# Fitting a nanobody to a Sel1 repeat family protein

This site on a bacterial Sel1 repeat family protein mixes greasy helix surfaces with loops that expose backbone groups and both acidic and basic side chains. A binder has to cover the nonpolar parts without leaving polar groups cut off from water and short of hydrogen bond partners.

Target sequence: MSALGVFRKTLAAASPPEGADLALQAIWWAGRGDWTQAHECAQANEGDPDCDWAHAWLHRKEGDLGNARYWYRCAGRPTPTSSLEQEWMEIATTLLARPLTTLRAES

Starting nanobody (VHH) sequence: EVQLVESGGGLVQPGGSLRLSCAASGFNLSKYYMSWVRQAPGKGLEWIGRIIFLGLVIYNPSLQSLVTISRDNSKNTLYLQMNSLRAEDTATYYCARGSRRNGELDYWGQGTTVTVSS

The two are predicted to dock like this:
């Protein structure tokens, strides 16, 4: 089973997987359908590109496209043309596989 | 106090294998994402991989065939198995703990040096 598949199975639990950072917690709560908890996690570390990406998705999900575009810009991501579900999967897959932010700056 | 202590480095011939250990104290290793990172002389840091929830390991794709990351929760210890070592694998190898806030490596060991030379 893929890392995304295992992550999706954790949505049945009461809380996010242990060790997950705020960005991954935000996406986990989003997958649970809890917009408010997801938003709290994302805004707890504004300026972090991964949290800002989750933040953008949340505003796209609620239909606030102006705010979503702002947060995509902060995250350094284009405004997507994919479905909300497709983007959720892309964010989760990316966050599960990502090099750490410190090491990404070395590219 | 959070501590990470790597061991198992040394001189090894090309084609050889080596297992590095990272003993953690001051925290429960199973509650954090844990990474191995290396730095070759004169080079930048290169992420090797990390162990995440449920024991899943995410590897740097360029190194995936050469290394295996595992842990032993009863010993609070992280491992890096390296096989078919080459001269370019000469580096200082660090284990590090991922922050639950932002995933940044917040605690590092002092590193253990691996030298691959004939």
């Amino acid at each position: 089973m893929s890392a995304l598949g295992v992550f999706r199975k954790t949505l049945a639990a009461a809380s996010p997987p242990e060790g997950a950072d705020l960005a991954l917690q935000a996406i986990w709560w989003a997958g649970r359908g809890d917009w408010t908890q997801a938003h709290e996690c994302a805004q707890a570390n504004e300026g972090d590109p991964d949290c800002d990406w989750a933040h953008a998705w949340l505003h796209r999900k609620e239909g606030d496209l102006g705010n979503a575009r702002y947060w995509y810009r902060c995250a350094g991501r284009p405004t997507p043309t994919s479905s909300l579900e497709q983007e959720w999967m892309e964010i989760a897959t990316t966050l599960l596989a990502r090099p750490l932010t410190t090491l990404r700056a070395e590219s | 106090e959070v501590q990470l202590v790597e061991s198992g480095g040394g001189l090894v011939q090309p084609g050889g294998s080596l297992r590095l250990s990272c003993a953690a104290s001051g925290f429960n290793l199973s509650k954090y994402y844990m990474s191995w990172v290396r730095q070759a002389p004169g080079k930048g840091l290169e992420w090797i991989g990390r162990i995440i929830f449920l024991g899943l390991v995410i590897y740097n794709p360029s190194l995936q065939s050469l290394v295996t990351i595992s842990r032993d929760n009863s010993k609070n210890t992280l491992y890096l198995q390296m096989n078919s070592l080459r001269a370019e694998d000469t580096a200082t190898y660090y284990c590090a703990r991922g922050s639950r806030r932002n995933g940044e490596l917040d605690y590092w060991g002092q590193g253990t040096t691996v030298t691959v030379s004939s």

All structures and binding effects here come from calculation, not experiment. Numbering runs sequentially along each chain and follows no antibody scheme. Every replacement is in the binder, whose binding loops are CDR1, CDR2 and CDR3. Each mutant is made from, and compared with, the best design so far.

## R50→Y

What happens when tyrosine replaces R50 in CDR2? Computed binding goes down sharply. The arginine sits near the like charge of target R98, but it also donates a hydrogen bond to the backbone of target L96. The mutant has no reliably predicted complex, which suggests that this bond is worth more than relief from repulsion.

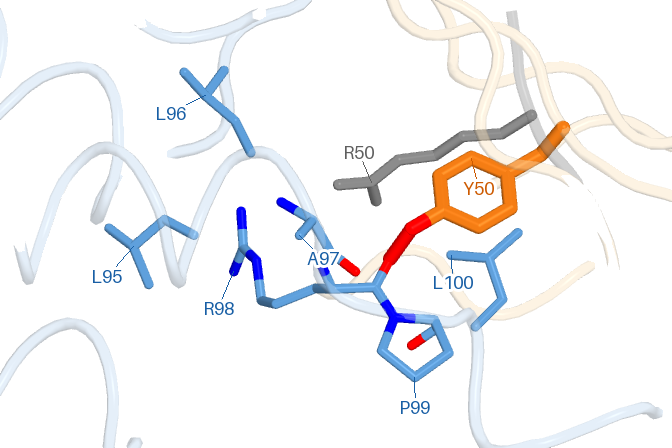
R50→Y beside target residues L95 to L100, with the old side chain gray, the new one orange and the target's residues blue. Here and below, any dashes link polar atoms that lie close in one sampled model; the text counts only contacts that most of the models share.

## R101→G

How does glycine do in place of R101 in CDR3? The calculation strongly disfavors it. R101 pairs backbone to backbone with target L22, hydrogen bonds to the backbone of target A44 and rests against target N45. The mutant's placement is uncertain, but losing the side chain probably both removes contact and loosens the loop.

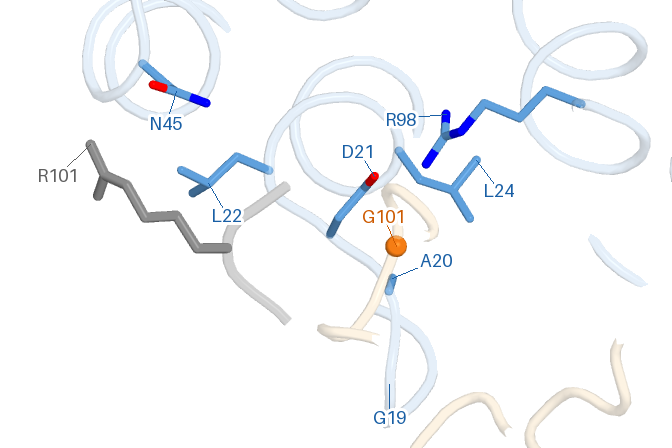
R101→G laid onto the earlier design's pose, near target D21, L22 and N45.

## Y32→H/S35→M

What follows from putting histidine at 32 and methionine at 35 in CDR1? Predicted affinity decreases. Binder Y32 only grazes target G19, as binder S35 does target L100, and the mutant cannot be placed with confidence. Such light contacts do not explain the loss. Either replacement might disturb the nanobody's own packing.

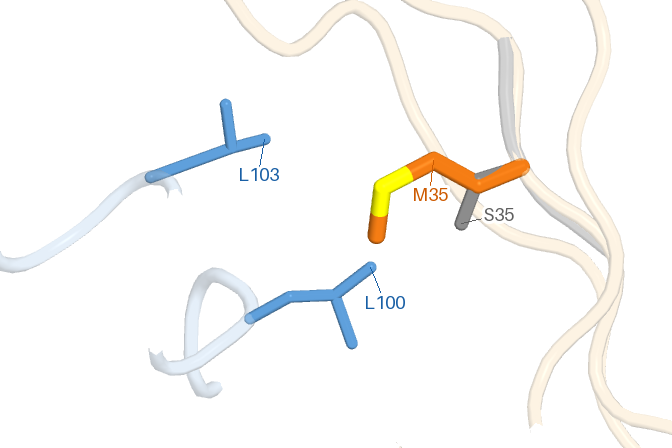
S35→M laid onto the earlier design's pose, near target L100 and L103.

## R100→D

What does reversing the charge at CDR3 position 100 do? The mutant comes out far behind in the prediction. R100 lies against target G19, while the aspartate version has no dependable pose. Target E18 and D21 flank that glycine, so a likely cause is a negative charge brought up to an already acidic loop.

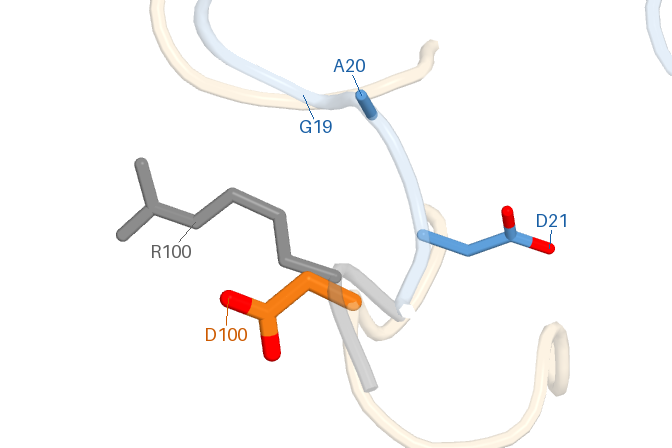
R100→D beside target G19, A20 and D21.

## R100→N/R101→Q

Suppose both arginines become neutral amides: how does binding respond? Computed binding drops steeply. Binder R100 touches target G19, and binder R101 engages target L22, A44 and N45. No trustworthy arrangement emerges for the shorter, polar pair. They may cover this surface poorly, though the loss cannot be divided between them.

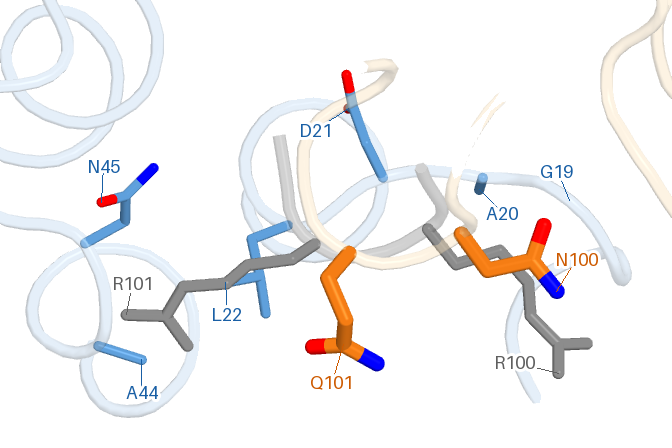
R100→N/R101→Q with target G19 to L22, A44 and N45.

## R101→W

How does tryptophan fare at position 101? Predicted affinity falls a long way. Arginine's contacts with target L22, A44 and N45 give way to a complex too uncertain to read. Bulk alone seems insufficient here, and the fused rings may have an unsuitable shape or hold their hydrogen bond donor out of reach.

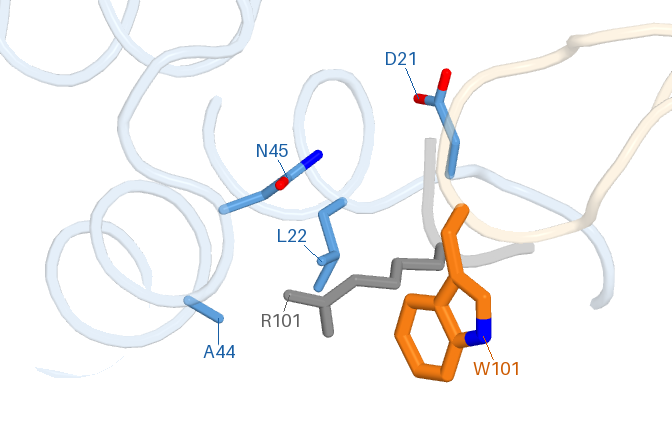
R101→W near target D21, L22, A44 and N45.

## L56→S

What is the effect of serine in place of L56 in CDR2? It is disfavored by the calculation, so the starting sequence remains the best design so far. Leucine covers target A3 and V6, a nonpolar patch on a helix. The mutant's pose is unresolved, but a small hydroxyl side chain would presumably bury less of that patch.

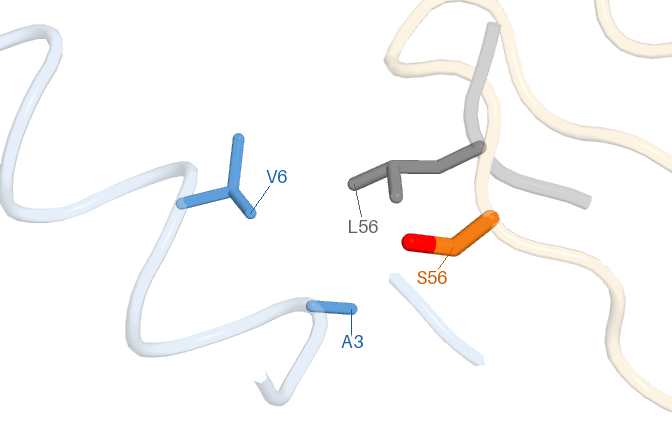
L56→S beside target A3 and V6.

## Y33→A/R101→Y

What if Y33 in CDR1 becomes alanine while R101 becomes tyrosine? Computed binding goes up, and both replacements are carried forward. Binder Y33 lies against target G19, A20 and L24, whereas A33 just brushes G19. Y101 keeps the backbone pairing with target L22, packs against target L22 and N45, and hydrogen bonds to N45 where arginine bonded to target A44. Binder L54 also gains contact with target V6.

A single ring with a hydroxyl plausibly suits this partly greasy, partly polar spot, and alanine may give the loops room to settle. Neither replacement is tested alone, so the credit belongs to the pair.

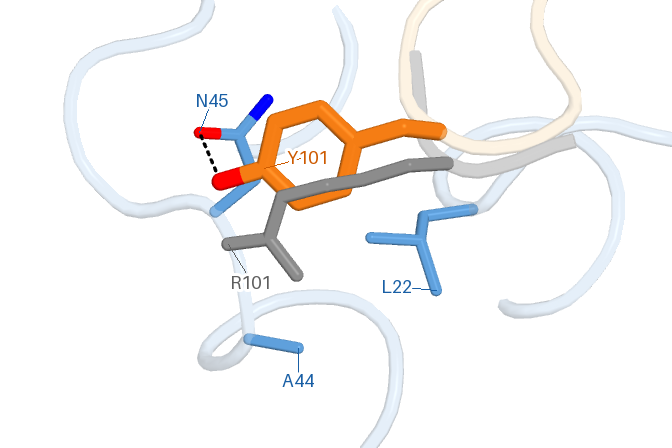
R101→Y with target L22, A44 and N45.

## I58→K

Where does lysine in place of I58 in CDR2 leave the design? Far behind in the prediction. Isoleucine rests on target A97, and the mutant finds no well-defined pose. An alanine methyl group offers a charge no compensation, and nearby target R98 may repel the lysine.

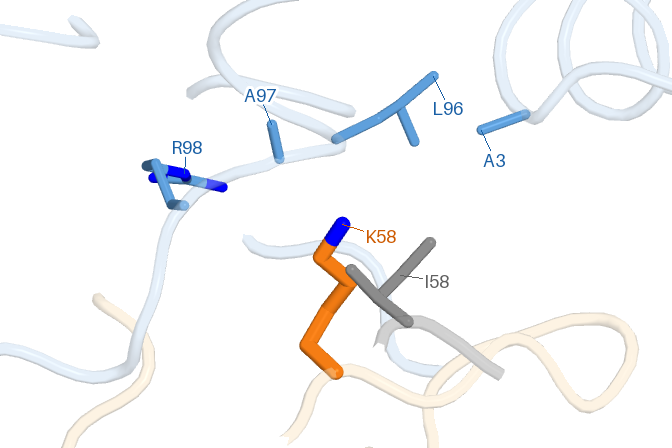
I58→K near target A3, L96, A97 and R98.

## I58→L

What about leucine, an isomer of I58? Computed binding decreases greatly. Isoleucine's contact with target A97 has no reliable counterpart, since the mutant's placement is in doubt. The two side chains are similarly greasy, so shape is the likely issue: isoleucine branches next to the backbone, and leucine one carbon farther out.

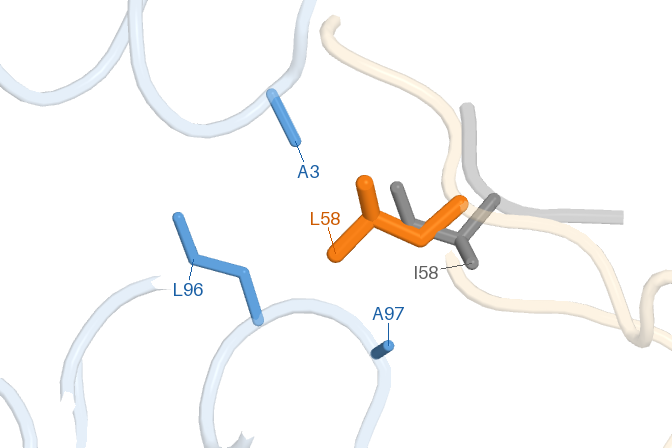
I58→L near target A3, L96 and A97.

## R100→L

How does the design respond to leucine in place of R100? Predicted affinity increases, making this the best design so far. In this background both residues lie against target G19 and form a backbone hydrogen bond with target L22, so the contacts do not explain the gain. Leucine may supply the same packing without the cost of partly burying a charge.

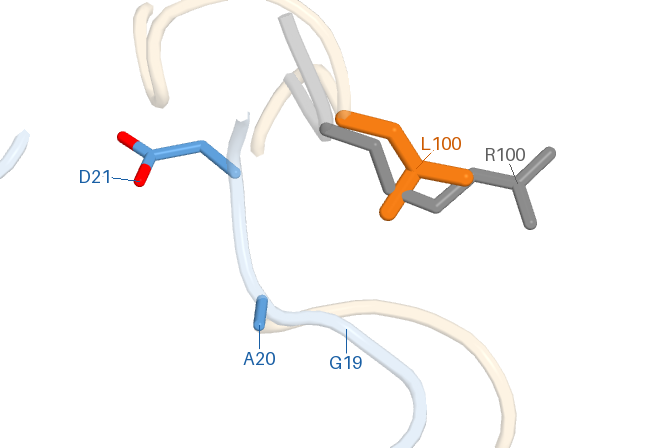
R100→L beside target G19, A20 and D21.

## K31→H

What comes of exchanging K31 in CDR1 for histidine? The mutant is heavily disfavored by the calculation. Lysine now lies along target E18 and shares a backbone hydrogen bond with target G19. Histidine yields no credible pose. Shorter and mostly neutral, it probably complements this acidic loop less well than a long, flexible cation.

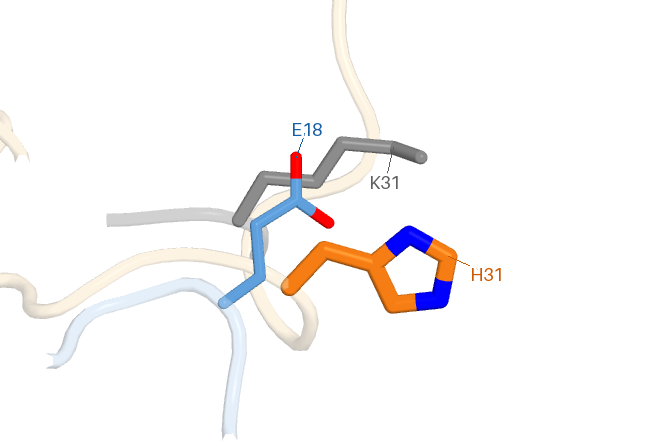
K31→H beside target E18.

## S30→F/K31→E

How do phenylalanine at 30 and glutamate at 31 perform together? Computed binding goes far down. Binder S30 hardly meets target E18, while K31 contacts target E18 and G19, and the mutant's contacts cannot be assigned. Repulsion between the new glutamate and target E18 is a reasonable guess, though the bulky phenylalanine could contribute.

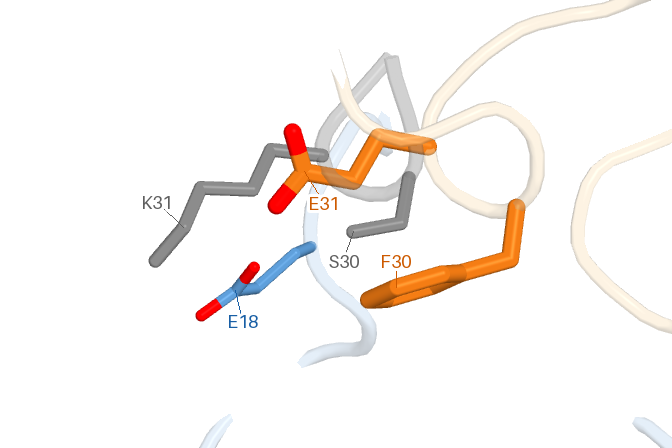
S30→F/K31→E beside target E18.

## A33→N

What happens when A33 grows into asparagine? Predicted affinity decreases sharply. Both residues only skim target G19, but binder Y101 loses its backbone hydrogen bond with target L22. The larger, polar side chain may push CDR3 out of register, which would let a residue with little direct contact matter a great deal.

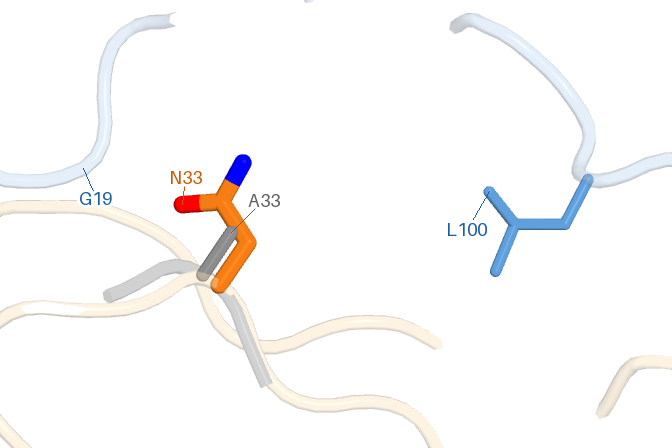
A33→N near target G19 and L100.

## E104→R

Which way does binding move when E104 in CDR3 becomes arginine? Computed binding goes up, and the replacement is kept. Glutamate has no lasting contact with the target, whereas arginine reaches target T102. Binder W108 also comes to rest against the target's R104. The longer side chain may help by extending the interface along the target's C-terminal loop.

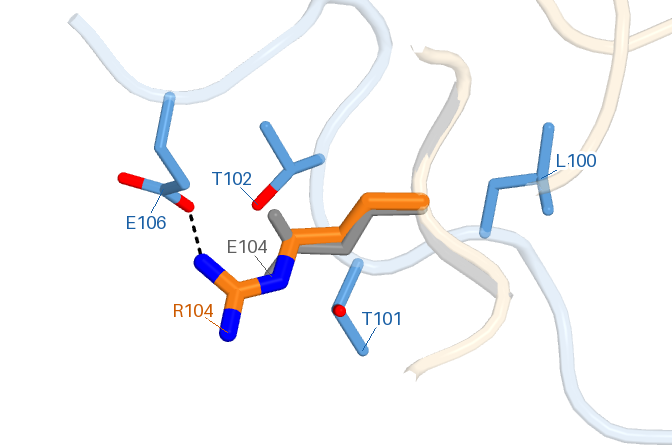
E104→R with target L100, T101, T102 and E106.

## L100→V/L105→Q

What results when the binder's L100 becomes valine and its L105 becomes glutamine? The pair comes out behind in the prediction. V100 keeps the backbone bond to target L22 but loses leucine's packing against target G19. Q105 still touches target L100, now setting a polar amide against a greasy side chain. Elsewhere, binder V37 gains contact with target L103, and binder L56 loses target V6. Either replacement could account for the decline.

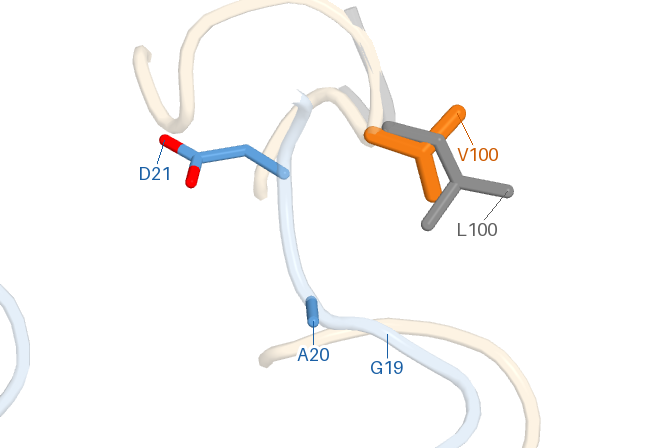
L100→V beside target G19, A20 and D21.

## I52→L

How does leucine compare with I52 in CDR2? The calculation favors it, and it joins the best design so far. Each residue makes only glancing contact with target L96, and binder W108 loses its contact with target R104. These changes do not explain the gain, which might come from a better fit within CDR2 itself.

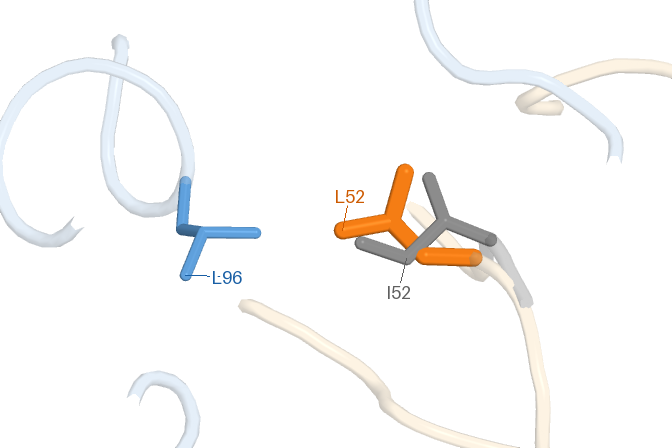
I52→L beside target L96.

## A33→S/I58→L

What do serine at 33 and leucine at 58 do in combination? Predicted affinity goes down. S33 brushes target G19 much as alanine does, while binder position 58 shifts its packing from target A97 to L96. The result agrees with the earlier loss for I58→L alone, but the background has changed and serine's own effect is unknown.

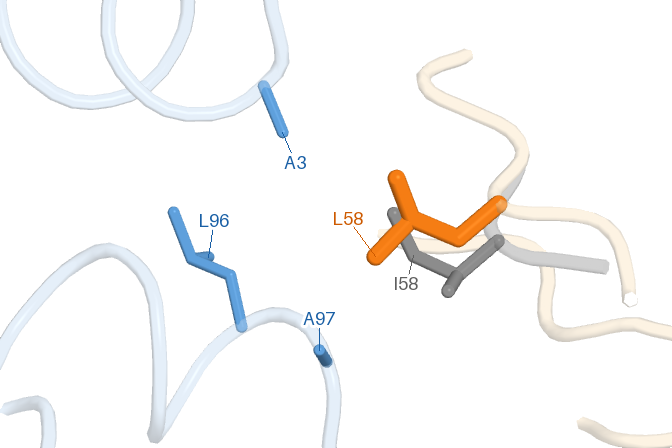
I58→L with target A3, L96 and A97.

## S30→D/K31→R

What is the outcome with aspartate at 30 and arginine at 31? Computed binding stays about level, and the pair is not carried forward. Position 30 remains at the fringe of target E18, and R31 keeps lysine's backbone hydrogen bond with target G19. This fits a preference for a long cation at 31, although opposing effects of the two replacements could cancel.

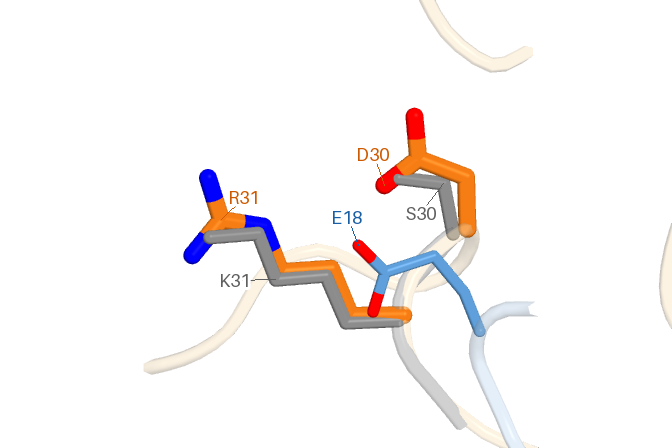
S30→D/K31→R beside target E18.

## Y33→A/I52→L/R100→L/R101→Y/E104→R

The best design in the series carries these five replacements and comes out far ahead of the start in the prediction, with a confidently modelled interface.

Its sequence: EVQLVESGGGLVQPGGSLRLSCAASGFNLSKYAMSWVRQAPGKGLEWIGRILFLGLVIYNPSLQSLVTISRDNSKNTLYLQMNSLRAEDTATYYCARGSLYNGRLDYWGQGTTVTVSS

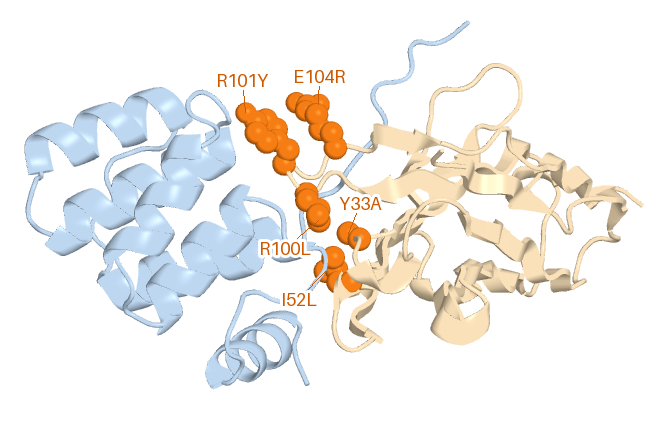
The whole final complex, with the target pale blue, the binder pale orange and the side chains that differ from the start as orange spheres.

## What this target wants from a binder

The predictions favor a nonpolar CDR2 surface over the target's helices. Binder F53 sits among target V6, F7, T10, P17 and L96, binder L54 and L56 cover the patch around target V6, and binder I58 meets target A97. Beside them, binder R50 hydrogen bonds to the backbone of target L96 and R98, while framework residues L45 and W47 lean on the target's C-terminal loop. Shape matters too, with isoleucine preferred at 58 and leucine at 52.

Along the target's acidic loop, the modelled binder relies on backbone hydrogen bonds, from its K31 to target G19, its L100 to target L22 and its G103 to target D21. The favored binder side chains are a long cation at 31, leucine at 100, and tyrosine at 101 together with alanine at 33. Arginine is preferred to glutamate at 104, although it holds no steady contact in the final model.

The predictions argue against acidic residues facing that loop from binder position 100 and probably 31, histidine at 31, asparagine at 33, tyrosine at 50, serine at 56, lysine or leucine at 58, and glycine or tryptophan at 101.